Interviewer: The target is a CYTH domain-containing protein: MDSAIEVERKRQLPDDGRQLALLLGELGWKPTHPLTEVDTYYSRPDIDYMATVECLRVRRRGDFAEITYKPPSTAVTHSANGVISKQETNVHLDSASQAALADQLLEYIGMRPLVRVEKNRTTYHHPTQPGVTVSIDMVAGVGAFVETEVISTDVTLATLKVEQTENQLGITDLPPVDLPYRDLALTRAPA

The starting minibinder is: SEVAVVVDGLTFRLRSPADLRRRSSSDDDDDAAARRRGRPGDAEMLRRLIPAVRRPLRDYQERGDDPEVVRDLERFLESLEAQLRRA

A model of the two together, with the target as the first chain:
Amino acid sequence: MDSAIEVERKRQLPDDGRQLALLLGELGWKPTHPLTEVDTYYSRPDIDYMATVECLRVRRRGDFAEITYKPPSTAVTHSANGVISKQETNVHLDSASQAALADQLLEYIGMRPLVRVEKNRTTYHHPTQPGVTVSIDMVAGVGAFVETEVISTDVTLATLKVEQTENQLGITDLPPVDLPYRDLALTRAPA
Amino acid sequence: SEVAVVVDGLTFRLRSPADLRRRSSSDDDDDAAARRRGRPGDAEMLRRLIPAVRRPLRDYQERGDDPEVVRDLERFLESLEAQLRRA
């Protein structure tokens, strides 16, 4: 089995995504059970991780919990070349209760909460379109988003399939979103 | 480490076989469309994506301090070039 290419695009929805969810159902897409994921991002009191392009995060999703640290990226390697380079250290925690303890530990040793991102994601699959998913994200205080993802061994076909899927869903005119939810939450007022 | 490349608002990632086994999606499914050749635009994204990978690869190679990123970009480029030869 060879490697495959993942191609994806995220767009902002103008509403809460309910109409798109109805359309997906009409077109035969099947939802997975919705999952809520909560990320708490931290910074140091003396170093702004948004400025250094670092990430320290405690993530909780159901009973899954994880601490992640991503070291700084350079401006040359990140923004100038269109490349997103993510070296990261992930520490799995036994349960969601351990996420709360991780938060306490980080705050006790002086880390400051930067922003909390709460996302409810429903992912849709179509029985006749393997390798294609459409996800609707409801991000608390930020908005609703749709992400179309195709996994294929052929980049050209995957790209075409993303575009065809977006056309079928009527979302091609919605603004693409390049920023992570962390950054959007920091720059947008709560609704 | 994980490397992604953005072109025209699309994010491209090379997924290893281990990464694919973690997903609910199926394995190597020979896409019938992958056997199409000679169509106008079939390789258009490849011709745009290859320079978008080759340019930062050259920059990382000249720096010499991120070997995992260099390796990931080299594998990415090799995959794309192989696809272009098939197109």
């Amino acid at each position: 089995m060879d490697s495959a290419i993942e191609v994806e695009r995220k767009r902002q929805l103008p509403d809460d995504g309910r109409q798109l969810a109805l359309l997906l159902g009409e077109l035969g897409w099947k939802p997975t059970h919705p999952l809520t994921e909560v990320d708490t991002y931290y910074s140091r009191p003396d170093i702004d991780y948004m400025a250094t392009v670092e990430c320290l995060r405690v993530r909780r999703r159901g009973d899954f919990a994880e601490i992640t640290y991503k070291p700084p990226s350079t401006a040359v390697t990140h923004s100038a070349n269109g490349v997103i380079s993510k070296q990261e250290t992930n520490v799995h925690l036994d349960s969601a209760s351990q996420a709360a303890l991780a938060d306490q530990l980080l705050e006790y040793i002086g880390m400051r909460p930067l922003v909390r991102v709460e996302k409810n994601r429903t992912t849709y699959h179509h029985p006749t379109q393997p390798g294609v998913t459409v996800s609707i994200d409801m991000v608390a205080g930020v908005g609703a988003f749709v992400e179309t993802e195709v996994i294929s061994t052929d980049v050209t076909l995957a790209t075409l399939k993303v575009e065809q899927t977006e056309n079928q869903l009527g979302i091609t005119d919605l603004p693409p979103v390049d920023l992570p939810y962390r950054d959007l939450a920091l720059t947008r007022a709560p609704a | 480490s994980e490397v992604a490349v953005v072109v025209d608002g699309l994010t491209f990632r090379l997924r290893s076989p281990a990464d694919l086994r973690r997903r609910s999606s199926s394995d190597d499914d020979d896409d019938a469309a992958a056997r199409r050749r000679g169509r106008p635009g079939d390789a258009e994204m490849l011709r745009r994506l290859i320079p978008a990978v080759r340019r930062p690869l050259r920059d990382y190679q000249e720096r010499g301090d991120d070997p995992e990123v260099v390796r990931d970009l080299e594998r990415f480029l090799e995959s794309l070039e192989a696809q272009l030869r098939r197109a």

Designer: All structures and binding effects here are computed, with no experimental measurements behind them.

Interviewer: I only have budget for binder mutations that improve binding. Does D30V qualify?

Designer: It doesn't; predicted binding goes down. The binder's loop aspartate has no lasting contact, whereas valine rests against target C55 and R182. Meanwhile, binder A4 stops packing against target I84, so the new contact may come at the existing interface's expense.

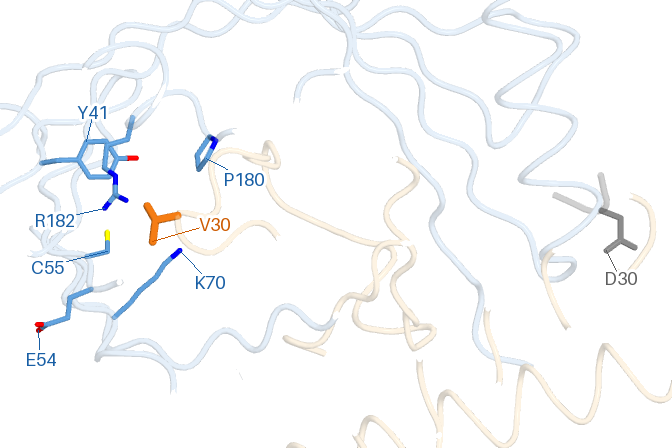
D30V near target C55 and R182, with the old binder laid onto the new pose, the old side chain gray, the new one orange and target residues blue. Only one of the repeated predictions is pictured each time, with dashes for its possible hydrogen bonds; a bond that most other predictions lack is treated as absent in the text.

Interviewer: F12I/A34V/D59L: keep or toss?

Designer: Toss; predicted binding worsens. Binder F12, in the second strand, lies against target V7 and V155, while binder D59, in the second helix, hydrogen-bonds to target N81. The loop alanine has no regular partner. The variant cannot be placed reliably, so the cause is unclear.

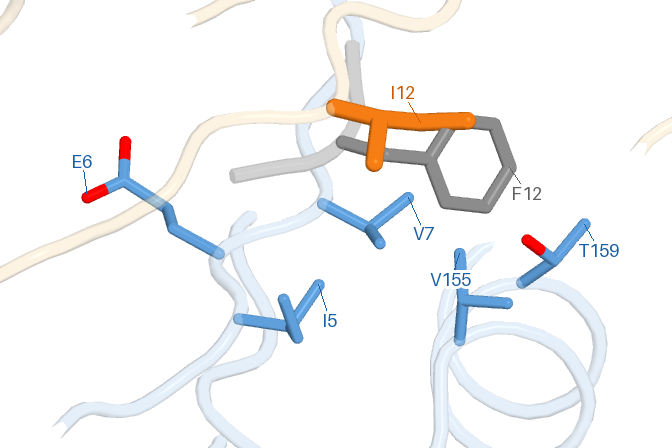
F12I beside target V7 and V155.

Interviewer: What is the expected outcome of D27L/D31Y/V69N?

Designer: Probably diminished binding, the predictions say. Two loop aspartates without stable contacts become hydrophobic, and a third-helix valine grazing target S85 and Q87 becomes polar. Exposing greasy side chains could be costly, but there is no dependable pose to support that explanation.

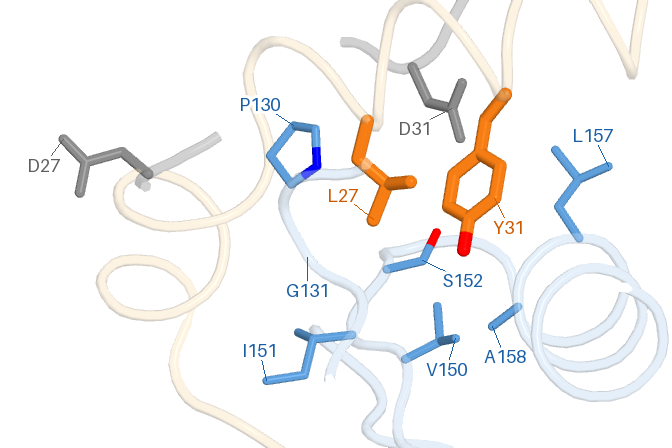
D31Y and D27L with target P130, I151 and L157.

Interviewer: Does R15Y/D31L/Y60Q still hold onto the target as well as before?

Designer: No, it is predicted to hold less well. Tyrosine cannot reproduce the salt bridge from binder loop residue R15 to target E6. Binder Y60, in the second helix, only skims target T77 and S85 beforehand. With three mutations and an uncertain pose, I can't assign blame.

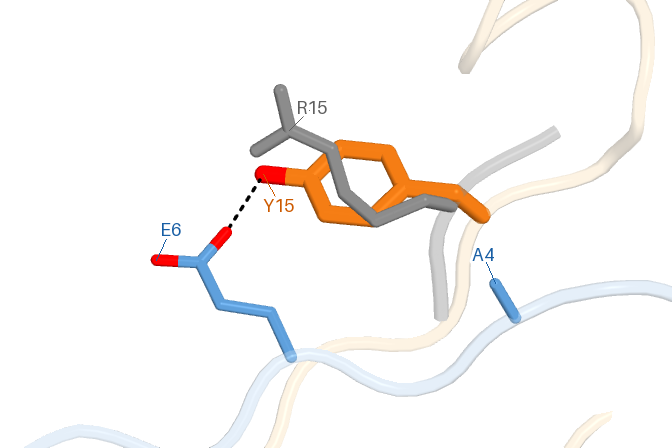
R15Y beside target A4 and E6.

Interviewer: What verdict would you give D27F/F76H?

Designer: Unfavorable; computed binding goes down. The new loop phenylalanine finds no lasting partner. In the third helix, binder F76 covers target I5, but histidine sits against target S3 in a shifted pose. Giving up that hydrophobic pairing may hurt, as may losing the salt bridge from binder R13 to target E6.

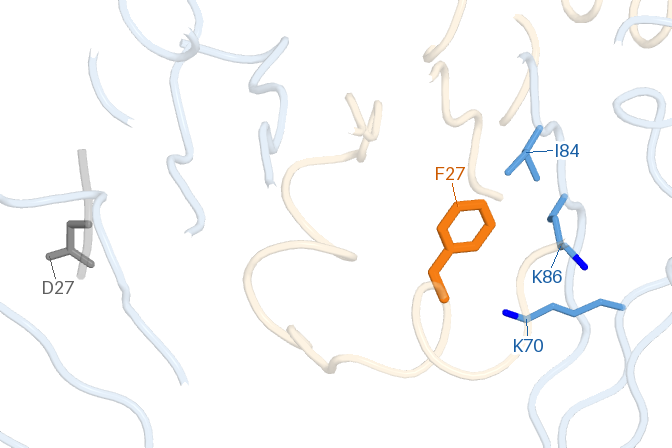
D27F with target K70, I84 and K86, the old binder laid onto the new pose.

Interviewer: Does A34V/Y60H leave the target bound more firmly than the baseline does?

Designer: No, about as firmly in the predictions. The loop valine just brushes target G82. Histidine replaces tyrosine's glancing contacts with packing against target V76 and hydrogen bonds to S85. However, binder V6 loses its backbone hydrogen bond to target G82, so gains and losses may cancel.

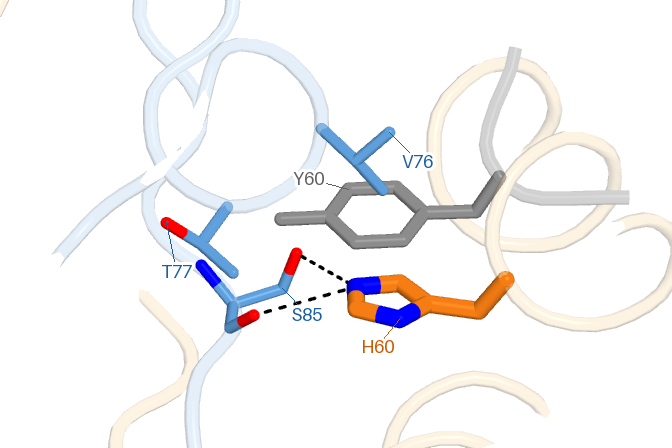
Y60H beside target V76, T77 and S85.

Interviewer: Does P56Q qualify for my budget?

Designer: It doesn't; predicted binding drops. This second-helix proline nestles against target N81 and V83. The pose shifts, and glutamine instead meets target D154 and hydrogen-bonds to the T153 backbone. The bridge from binder R13 to target E6 breaks, suggesting the rearrangement costs more than it supplies.

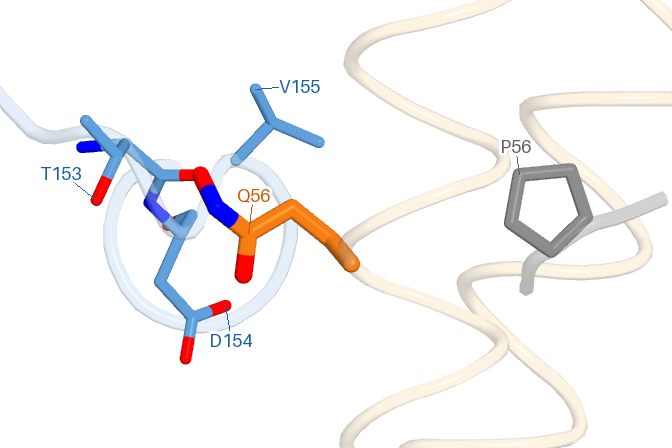
P56Q with target T153, D154 and V155, the old binder laid onto the new pose.

Interviewer: V5Y/L10Q: keep or toss?

Designer: Toss; modelled binding worsens. Binder L10, in the second strand, contacts target V7, R9 and V162. Glutamine adds a hydrogen bond to R9 but leaves V162, perhaps suiting this partly hydrophobic patch less well. The first-strand tyrosine, like the valine, hardly reaches the target. As the pose moves, binder F12 also leaves target V155.

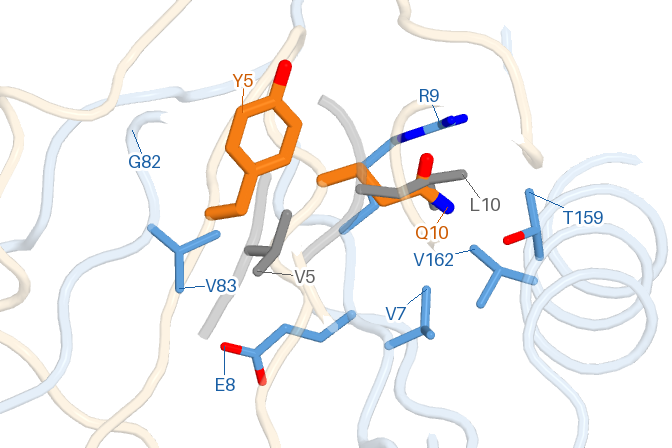
L10Q and V5Y with target V7, R9, G82 and V162.

Interviewer: What do you expect from R15L/D27E/D59L?

Designer: Probably improved binding, according to the predictions, so this becomes the baseline. Binder L15 gives up the salt bridge to target E6, keeps its backbone hydrogen bond to A4, and lies against A4, I5, E6 and I151. That largely nonpolar patch plausibly suits leucine. In the shifted pose, binder L59 meets target V76 in place of the hydrogen bond to N81, while binder E27 stays unengaged. No mutation can take sole credit.

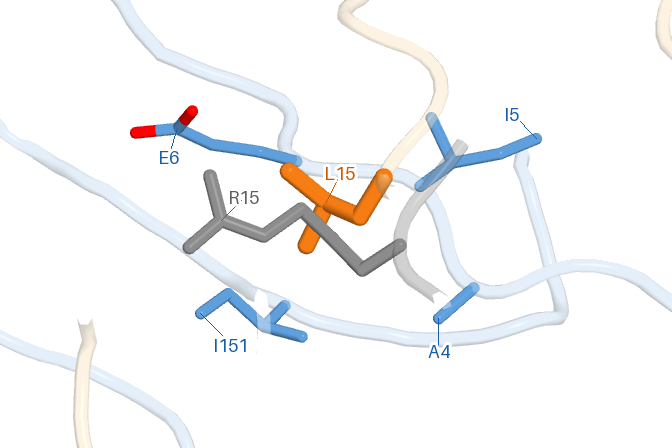
R15L among target A4, I5, E6 and I151.

Interviewer: Does adding D31A/A52R hold the target as well?

Designer: Yes, and even better by prediction, so both carry forward. Binder position 31 still has no stable contact, and position 52, in the second helix, goes from grazing target V83 to grazing N81. Binder D42 gains packing against target T156, but the contacts don't clearly explain the improvement.

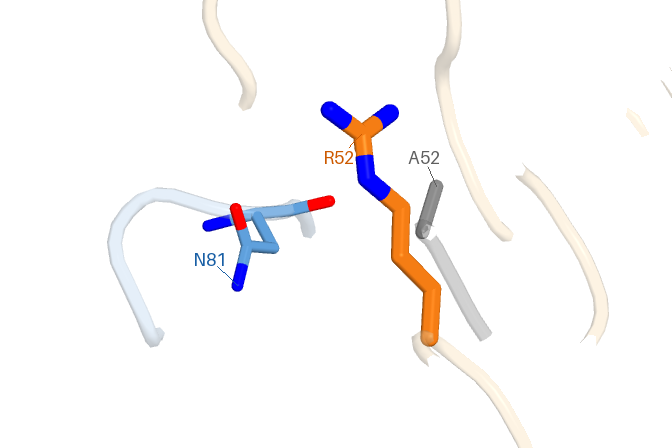
A52R near target N81.

Interviewer: What is your verdict on D29E/Q83R?

Designer: Unfavorable; predicted binding falls. Binder Q83, in the third helix, hydrogen-bonds to the target backbone at T153 and V155. The longer arginine bonds to S3 and T153 instead, and binder L15 and F76 both lose target I5 as the pose shifts. That may outweigh the loop glutamate's new contact with target P130.

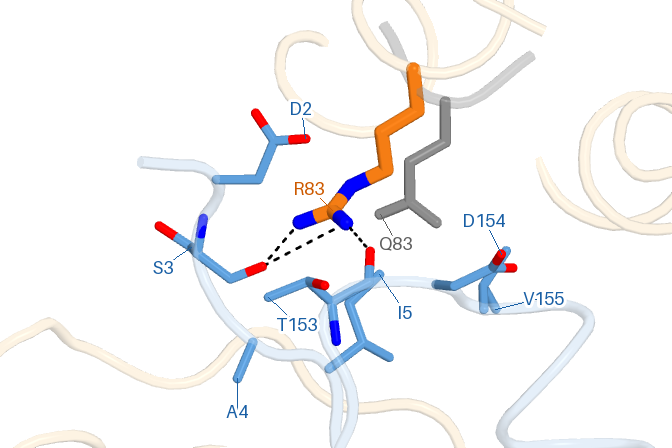
Q83R with target D2, S3, I5, T153 and V155.

Interviewer: Does S79H bind the target more firmly than the baseline?

Designer: No, predicted binding is about the same, so serine stays. It hydrogen-bonds from the third helix to the target S3 backbone. Histidine bonds to the target T153 backbone and contacts S3 and I5, but binder Q83 loses its own bond to T153. It looks like an even trade.

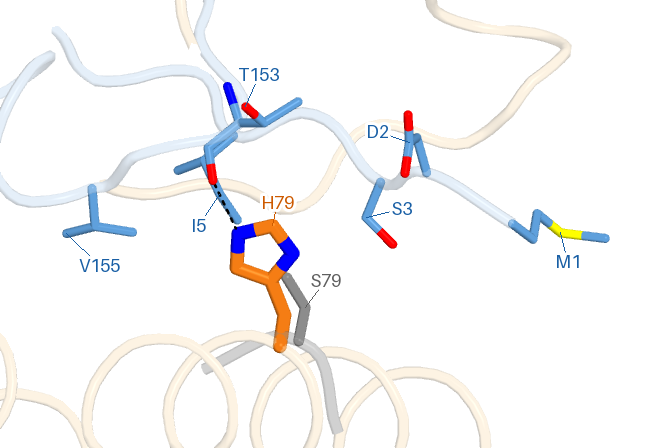
S79H beside target S3, I5 and T153.

Interviewer: Does V6F earn a place in my budget?

Designer: It does; predicted binding goes up, and it joins the baseline. By this round, the first-strand valine has no persistent contact. Phenylalanine spreads over target G82, V83 and I84 and restores the backbone hydrogen bond to G82. Binder E2 also gains packing against target K70, I84 and E88, so the larger ring may steady the whole strand.

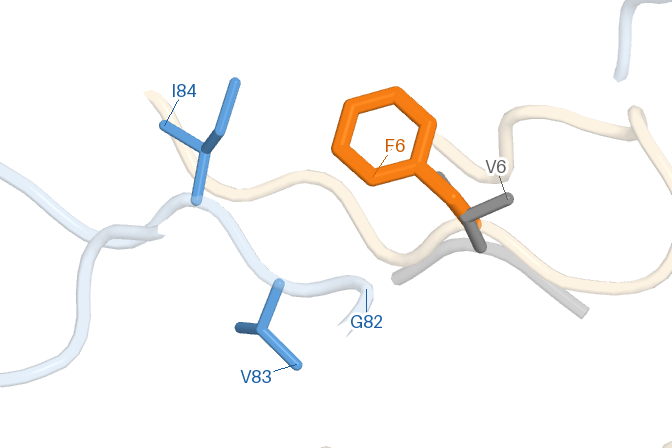
V6F beside target G82, V83 and I84.

Interviewer: S79F: keep or toss?

Designer: Either; computed binding is essentially unaffected, and the baseline stands. Phenylalanine exchanges serine's hydrogen bond for packing that extends to target I5 and V155, while binder E2 loses its packing. Added bulk at position 79 again brings no net benefit.

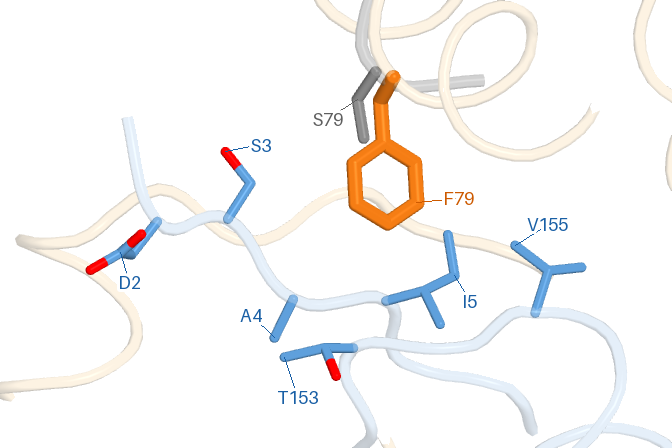
S79F beside target S3, I5 and V155.

Interviewer: What is the expected outcome of R52P?

Designer: Binding is expected to diminish. Neither residue does more than brush the target around V83. Proline lacks a backbone amide hydrogen and may distort the second helix, which would fit binder M45 and L46 both losing contact with target V155.

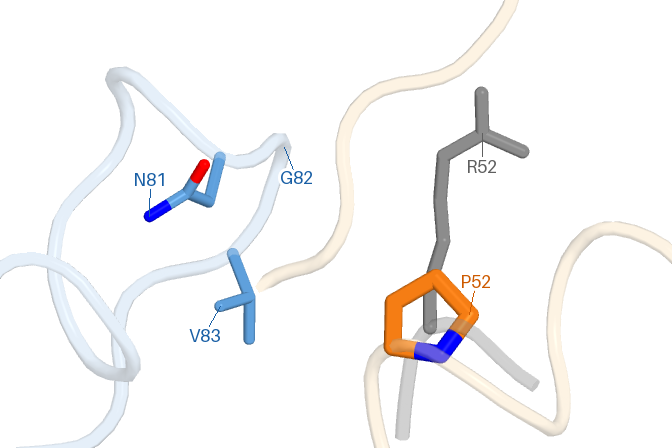
R52P near target N81, G82 and V83.

Interviewer: Does E2S/T11I/D30V hold on as well as the baseline?

Designer: No, it is predicted to hold far less well. Serine keeps the first strand's backbone bond to target K86 but loses glutamate's packing and salt bridge to K70. The second-strand isoleucine adds packing against target E8, and the loop valine skims P180. The pose also shifts, so the lost charge pair is only one suspect.

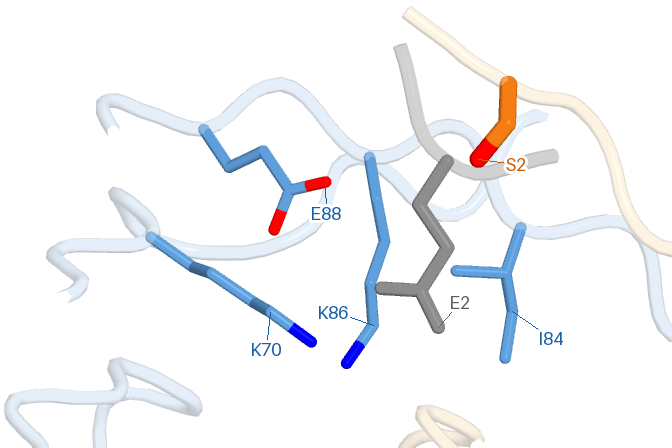
E2S with target K70, I84, K86 and E88.

Interviewer: And your verdict on E2S/L15R/P56Q?

Designer: Strongly unfavorable; predicted binding falls a long way. The bridge to target K70 disappears again, although serine hydrogen-bonds to E88. Arginine recovers its bridge to target E6 but sheds leucine's packing against A4, I5 and I151. Glutamine replaces proline's now faint contacts with hydrogen bonds to target V76, S79 and S85, apparently without compensating.

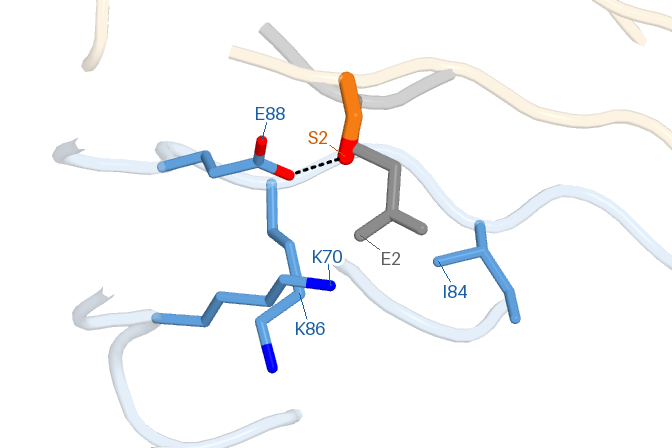
E2S beside target K70, K86 and E88.

Interviewer: Does A4W/R63Y/S79T leave the target more firmly bound?

Designer: No, far less firmly in the predictions. The first-strand tryptophan keeps its backbone bond to target I84 and adds packing there, but binder E2 loses both I84 and its bridge to target K70. The bulky ring may crowd it out. Threonine forfeits serine's bond to target S3, and the second-helix tyrosine, like the arginine, makes only glancing contact.

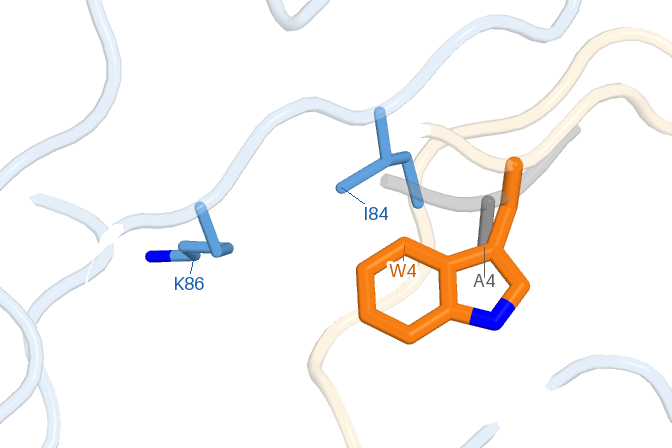
A4W beside target I84 and K86.

Interviewer: Which design comes out best overall?

Designer: The one carrying V6F/R15L/D27E/D31A/A52R/D59L, which is predicted to bind far better than the start, with a confidently modelled interface: SEVAVFVDGLTFRLLSPADLRRRSSSEDDDAAAARRRGRPGDAEMLRRLIPRVRRPLRLYQERGDDPEVVRDLERFLESLEAQLRRA

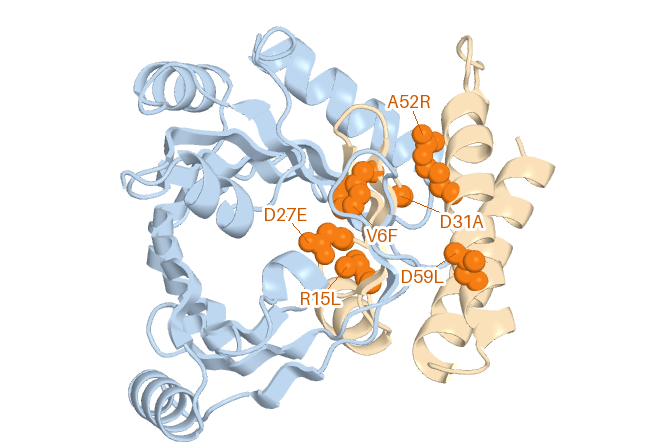
The final complex, with the target pale blue, the binder pale orange and side chains that differ from the start as orange spheres.

Interviewer: What does this target want from a binder?

Designer: The predictions favor backbone pairing along two target segments, G82 to K86 and A4 to E8, reinforced by hydrophobic side chains. On the first, they favor phenylalanine at binder position 6, the only gain traced to a single mutation. On the second, they favor binder L10, F12 and L15, with R13 bridging to target E6.

Binder E2 looks worth preserving, since all the largest predicted losses remove its bridge to target K70. Those rounds combine mutations, though, and gaining that bridge with A34V/Y60H brings no net improvement.

From the helices, the favored design sets nonpolar binder M45, L46 and L49 against target V155, and binder F76 against target I5, while binder Q83 hydrogen-bonds to the target backbone. The predictions argue against proline at binder position 52 and glutamine at 56, and offer no support for extra bulk at 79 or large hydrophobic residues in the acidic loop. Judge each new contact alongside whatever it displaces.